# Tuning a minibinder against the helix-turn-helix domain of RhaS

The target is the AraC/XylS-type helix-turn-helix domain of RhaS, a transcriptional activator from Yersinia pestis bv. Antiqua: YQLLDWLQNNYSEAVEWPELADRFALPLRTLHRQLKNKTGMTPQRYLTRLHLLQARHQLCYSDNSVTDIAYLCGFGDSNHFSTLFKREFSQSPRDLRSQ

The starting design is a 93-residue minibinder: SEESEEEFEEEDRKFDEGLALMKKLIKEFGLSEEVVKELYRLDGGGLWGILDAFIDEDIENIKITAKFIKKKVPEDQKEKFEKFAEKMIKLAQ

The site is mostly helical. The binder's first helix lies along a basic stretch of the target that includes Arg29, Arg33 and Lys36. Its third helix meets target Trp17, Leu28, His32 and Gln44, and its fourth sits near target Gly76 and His80.

All structures and binding effects here are computed, not measured. Each variant changes the working design, meaning the best binder so far.

## 1. Arg41Phe/Gly49His

With Arg41Phe/Gly49His, the binder is predicted to grip the target worse. Beforehand, binder Arg41 in helix 2 rests against target Ala14, and Gly49 in helix 3 grazes target Gln44. Both positions gain rings, but the variant cannot be placed reliably, so neither change can be singled out. The starting design stays.

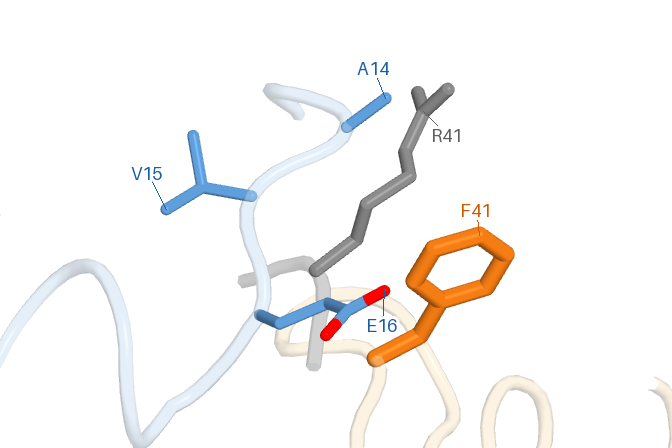
Arg41Phe near target Ala14, Val15 and Glu16, with the old side chain gray, the new one orange and target residues blue. These views use one predicted model apiece and draw its polar contacts as dashes; some don't hold up in repeat predictions, and the text doesn't count them.

## 2. Phe8Asp/Phe68Asn

The modelled interaction between the target and the Phe8Asp/Phe68Asn variant is essentially unaffected. Binder position 8 keeps touching target Arg33 but leaves Asn37. Position 68 trades packing against target Phe75 and Gly76 for a hydrogen bond to the Gly74 backbone. Gains and losses may cancel, and neither change is kept.

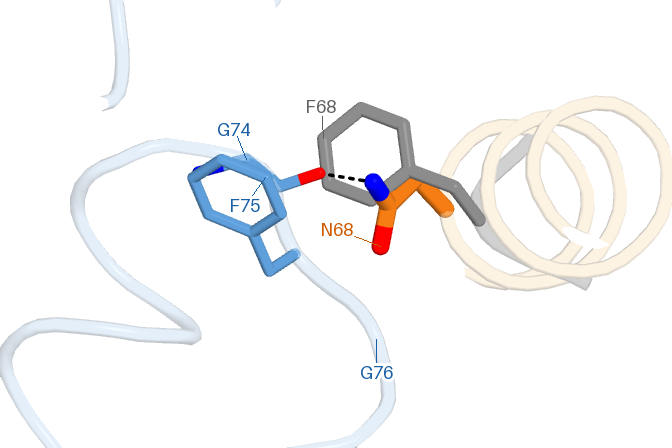
Phe68Asn beside target Gly74, Phe75 and Gly76.

## 3. Phe15Trp

The Phe15Trp change leaves predicted affinity about where it was. Phe15, in helix 1, lies against target Leu28, Arg29 and His32. Tryptophan loses the Arg29 contact and adds a hydrogen bond to His32 as the binder shifts. The larger ring brings no net benefit, so Phe15 stays.

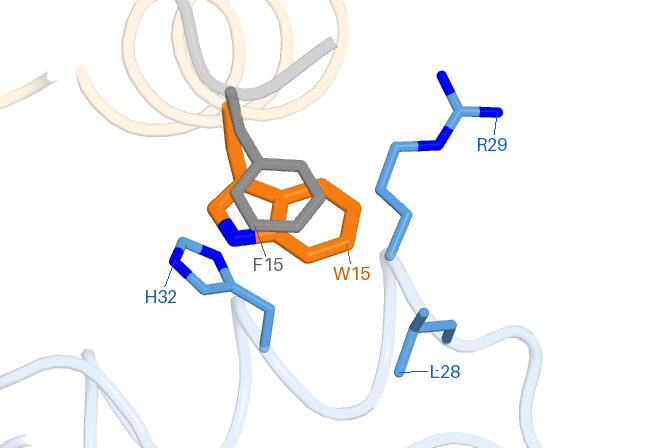
Phe15Trp near target Leu28, Arg29 and His32, with the old binder overlaid on the new pose.

## 4. Asp12Glu/Gly49Asp

Asp12Glu/Gly49Asp is worth a look, because it slightly improves predicted binding. Binder Asp12 forms a salt bridge with target Arg33, while glutamate, one methylene longer, bridges to Arg29 as well. Asp49 settles against target Gln44, which glycine hardly reached. This variant alone cannot divide the credit, and both changes enter the working design.

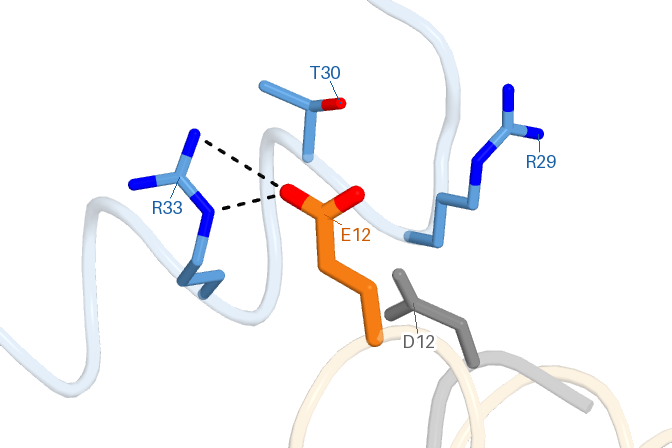
Asp12Glu facing target Arg29, Thr30 and Arg33.

## 5. Glu12Lys/Gly44Val

Applied to the working design, Glu12Lys/Gly44Val strongly disfavors computed binding. No dependable pose emerges, but there are two plausible causes. Lysine puts a positive charge where Glu12 paired with target Arg29 and Arg33. Valine may strain the binder loop where the Gly44 backbone hydrogen-bonds to target His80. Both changes are dropped.

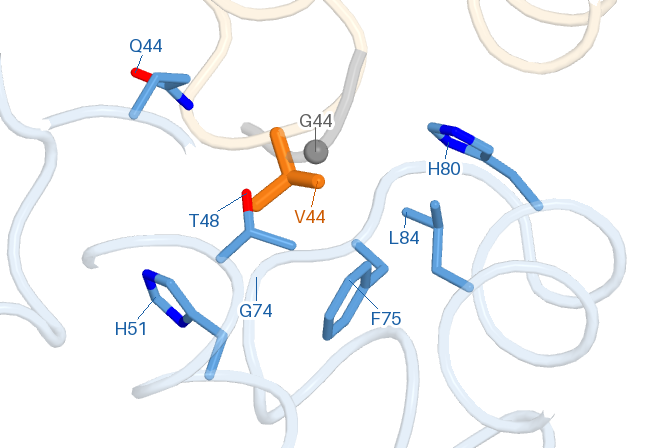
Gly44Val among target residues including Gln44, Thr48, His51 and His80.

## 6. Glu12Asp

The binder with Glu12Asp is predicted to slightly underperform the working design. The shorter acid keeps its salt bridge to target Arg33 but loses the one to Arg29. Because binder Asp49 is still present, this reversal isolates position 12 and suggests that glutamate's reach helps. Glu12 stays.

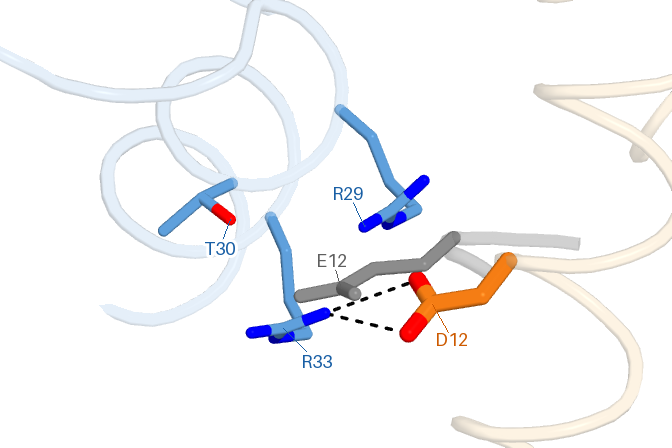
Glu12Asp beside target Arg29, Thr30 and Arg33.

## 7. Phe68Lys

With Phe68Lys, the binder's expected grip on the target is far worse. In the working design, Phe68 in helix 4 rests against target Asp77 and His80. Lysine might seem a natural partner for that aspartate, yet the variant has no trustworthy pose. A flexible, charged chain may be a poor substitute for the ring, and Phe68 remains.

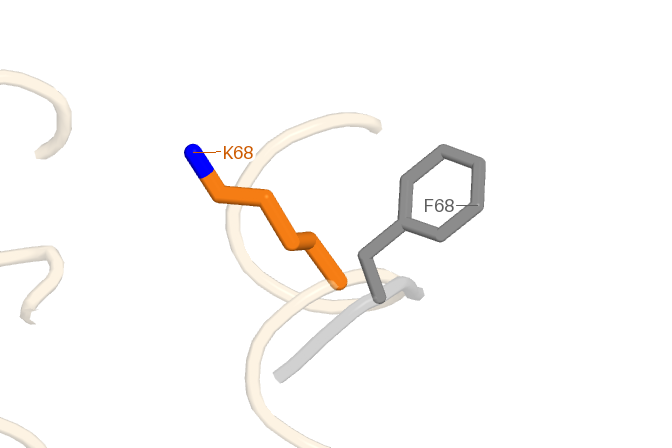
Phe68Lys, with the old binder overlaid on the new pose.

## 8. Phe68Tyr

The predicted interaction between the target and the Phe68Tyr variant suffers. Tyrosine adds only a hydroxyl to the ring that meets target Asp77 and His80, so being aromatic is evidently not enough. The hydroxyl may be hard to accommodate, though there is no reliable pose to confirm that. The change is discarded.

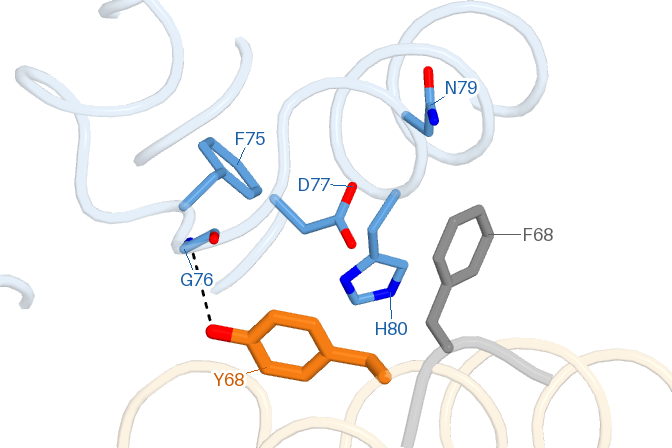
Phe68Tyr near target Phe75, Gly76, Asp77, Asn79 and His80.

## 9. Asp49Ser/Asn61Pro

The Asp49Ser/Asn61Pro pair slightly compromises predicted affinity. Binder Asp49 touches target Gln44 and binder Asn61 hydrogen-bonds to target Arg87, whereas neither replacement holds a lasting contact. Proline also lacks a backbone amide hydrogen and could disturb helix 4. Neither change is carried forward.

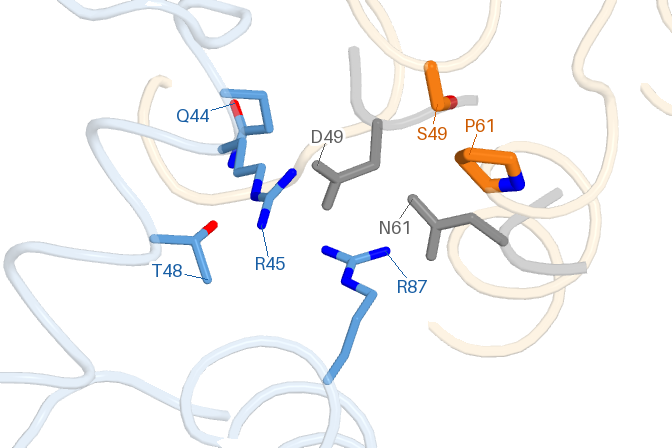
Asp49Ser and Asn61Pro with target Gln44, Arg45, Thr48 and Arg87.

## 10. Asp49Ser

Asp49Ser alone deserves a look, because it hardly moves predicted binding. Serine again gives up the contact with target Gln44, which therefore seems dispensable. That points to proline as the likelier cause of the previous dip. The bond from binder Asn61 to target Arg87 disappears here too, so its loss is unlikely to explain that dip. Asp49 stays.

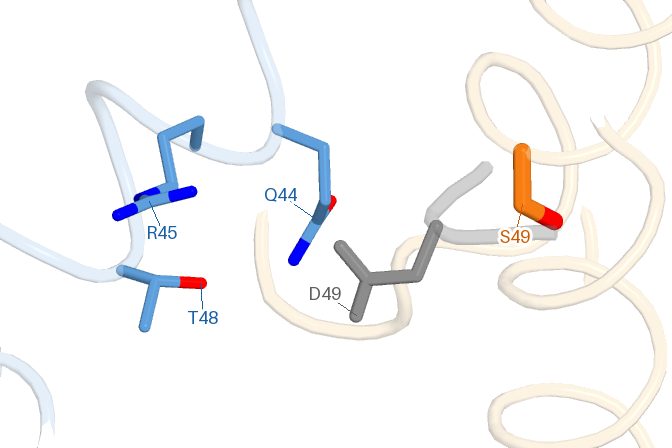
Asp49Ser near target Gln44, Arg45 and Thr48.

## 11. Asp43Lys

Applied to the working design, Asp43Lys strongly favors predicted binding. Asp43, in the loop between helices 2 and 3, only brushes target His51 and Gly74. Lysine lies against both and reaches Phe75 too. The binder shifts, and its Leu42 backbone gains a hydrogen bond to target Gln44.

Lysine forms no salt bridge here, so the benefit may come from packing by its long hydrocarbon stem, or from removing a poorly placed acid. Lys43 joins the working design.

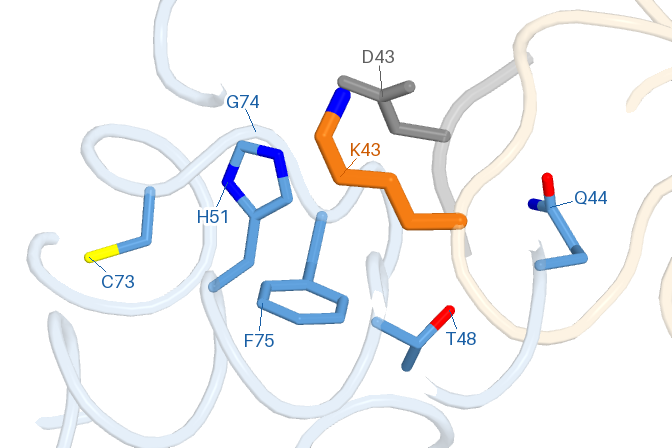
Asp43Lys among target residues including His51, Gly74 and Phe75.

## 12. Glu12Tyr

The binder with Glu12Tyr falls far short of the working design in predicted binding. Like glutamate, tyrosine touches target Arg29, Thr30 and Arg33 and hydrogen-bonds to Thr30, but it cannot form the salt bridges. With so much else preserved, negative charge looks like the key property at this position. Glu12 is retained.

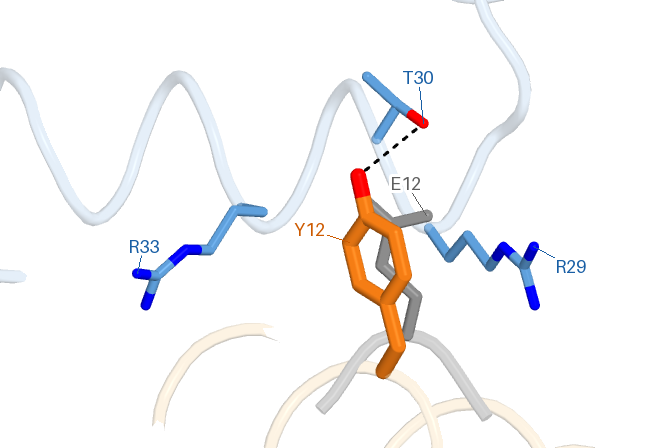
Glu12Tyr facing target Arg29, Thr30 and Arg33.

## 13. Phe8Glu

With Phe8Glu, the binder is predicted to grip the target better. Glutamate preserves phenylalanine's contact with target Arg33 and adds a salt bridge to it, giving helix 1 another acid opposite the basic stretch. Contacts around the binder's central loop also rearrange, so the bridge may not be the whole reason. Glu8 is carried forward.

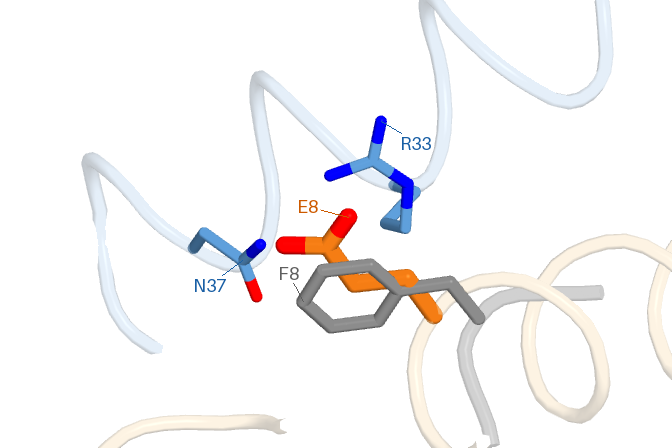
Phe8Glu beside target Arg33 and Asn37.

## 14. Glu8Tyr

The computed interaction between the target and the Glu8Tyr variant is about unchanged. Tyrosine still leans on target Arg33, without a salt bridge, so charge is apparently optional here. Both glutamate and tyrosine have a polar tip that phenylalanine lacks, which may suit this spot. The working design keeps Glu8.

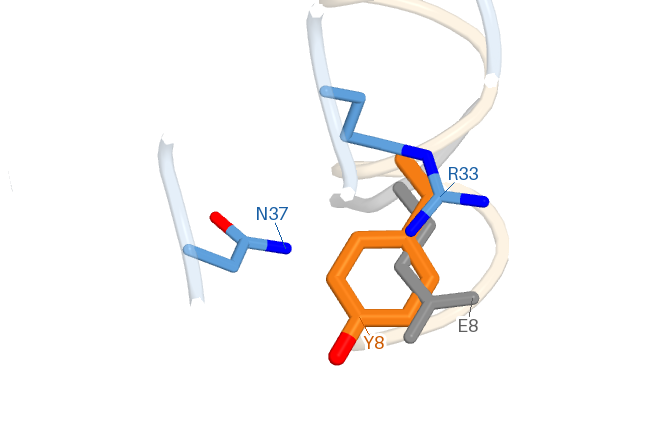
Glu8Tyr beside target Arg33 and Asn37.

## 15. Glu11Ile

The Glu11Ile change compromises predicted affinity. Either side chain reaches target Arg33 from helix 1, so the direct contact does not explain the result. Removing an acid may weaken attraction to the basic stretch, and hydrogen bonds to target His32, Gln44 and His80 are lost elsewhere. Glu11 stays.

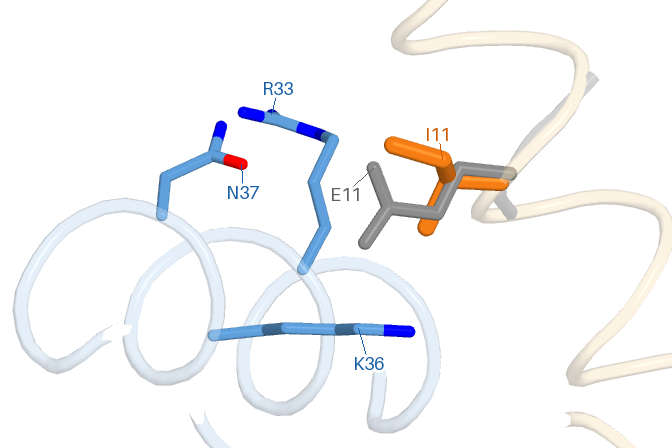
Glu11Ile near target Arg33, Lys36 and Asn37.

## 16. Glu60Tyr

Glu60Tyr merits a look, because it impairs modelled binding. Glu60, in helix 4, forms a salt bridge with target Arg87, while tyrosine finds no stable partner. Binder Asp52 also loses hydrogen bonds to target His32 and the Gln44 backbone. This variant cannot separate the loss of the acid from the arrival of the ring, and it is set aside.

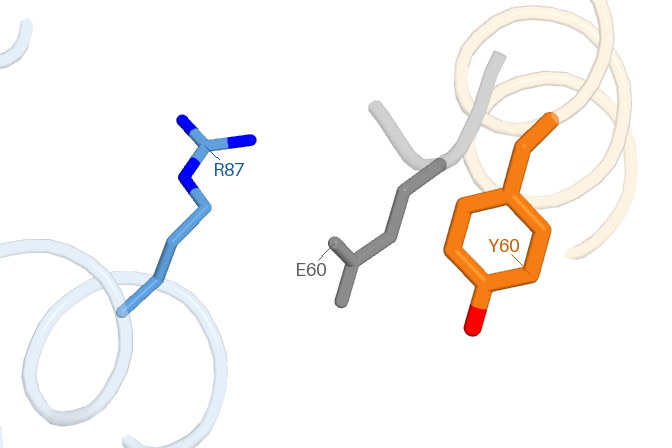
Glu60Tyr near target Arg87.

## 17. Asp52His

Applied to the working design, Asp52His is predicted to be roughly neutral for binding. Asp52, in helix 3, hydrogen-bonds to target His32, Thr42 and the Gln44 backbone. Histidine keeps only the backbone bond but nestles against His32, Thr42, Pro43 and Gln44. Broader packing may offset the missing bonds. Asp52 remains.

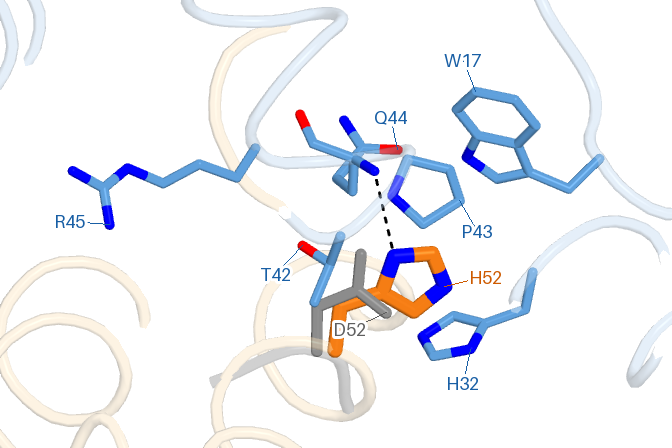
Asp52His among target residues including His32, Thr42, Pro43 and Gln44.

## 18. Glu60Gln

The binder with Glu60Gln roughly matches the working design in predicted binding. Glutamine, like tyrosine, loses the salt bridge to target Arg87 and makes no persistent contact. The bridge therefore seems expendable, and tyrosine's penalty more likely reflects its bulky ring. Glu60 stays.

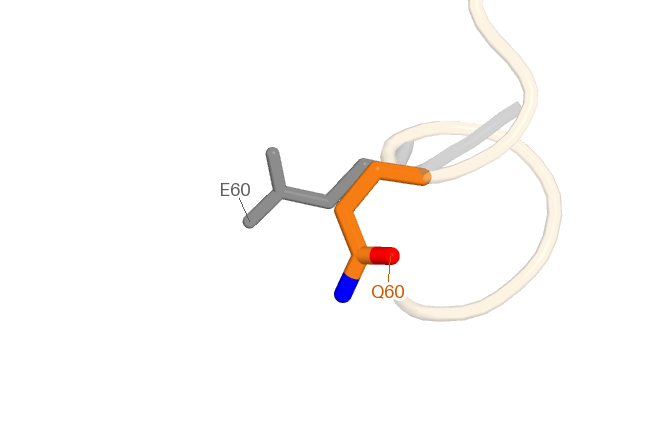
Glu60Gln, with the old binder overlaid on the new pose.

## 19. Asp16Glu

With Asp16Glu, the binder is expected to grip the target worse. Both acids touch target Arg29 from helix 1 and form a salt bridge with it, so the local contacts offer no explanation. Farther away, binder Asp52 loses its hold on target Gln44, and binder Asp56 its bridge to target Lys36. The lengthening that helps at position 12 does not transfer here, and Asp16 is kept.

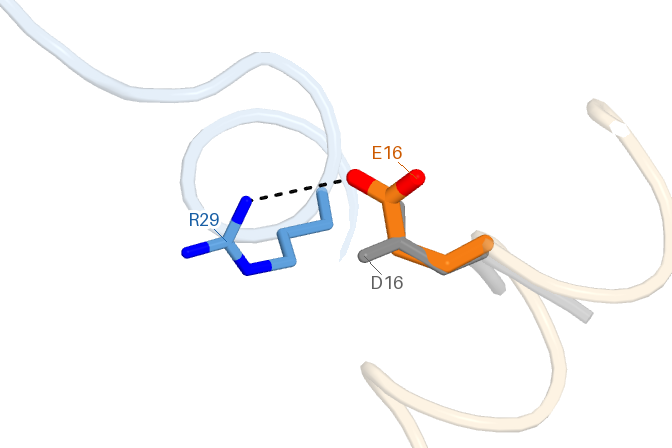
Asp16Glu beside target Arg29.

## What this target wants from a binder

The best design is variant 13, which carries Phe8Glu/Asp12Glu/Asp43Lys/Gly49Asp. Its interface is modelled with confidence, and it is predicted to bind far better than the starting design.

Its sequence is: SEESEEEEEEEERKFDEGLALMKKLIKEFGLSEEVVKELYRLKGGGLWDILDAFIDEDIENIKITAKFIKKKVPEDQKEKFEKFAEKMIKLAQ

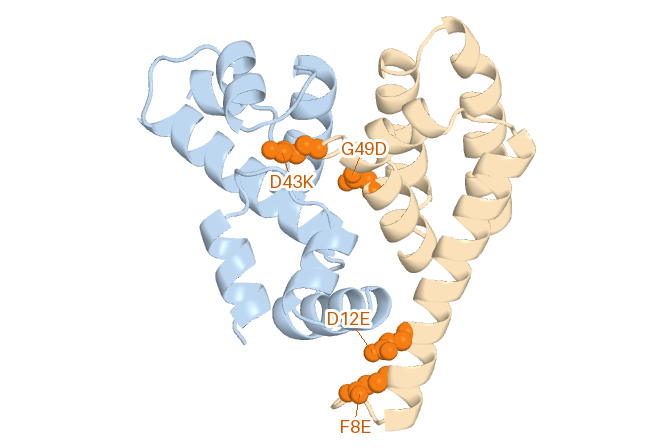
The final complex, with the target pale blue, the binder pale orange and side chains that differ from the start as orange spheres.

The predictions favor an acidic first helix opposite target Arg29 and Arg33. Binder position 12 does best with glutamate, which reaches both arginines. Position 11 prefers glutamate to isoleucine, position 16 prefers aspartate to glutamate, and position 8 accepts glutamate or tyrosine. At position 15, phenylalanine and tryptophan serve about equally against target Leu28 and His32.

In the binder's central loop, lysine at position 43 gives the largest predicted gain, lying against target His51 and Gly74. In helix 3, Trp48 covers target Trp17, Pro18 and Leu28, although no variant tests it. Position 49 tolerates aspartate or serine, and position 52 aspartate or histidine. Helix 4 favors Phe68 against target Asp77 and His80, with glutamate or glutamine at position 60.

The predictions argue against tyrosine at binder positions 12, 60 and 68, lysine at 68 and, more tentatively, proline at 61. Arg41Phe/Gly49His and Glu12Lys/Gly44Val are disfavored as pairs, with the cost of each individual change unresolved.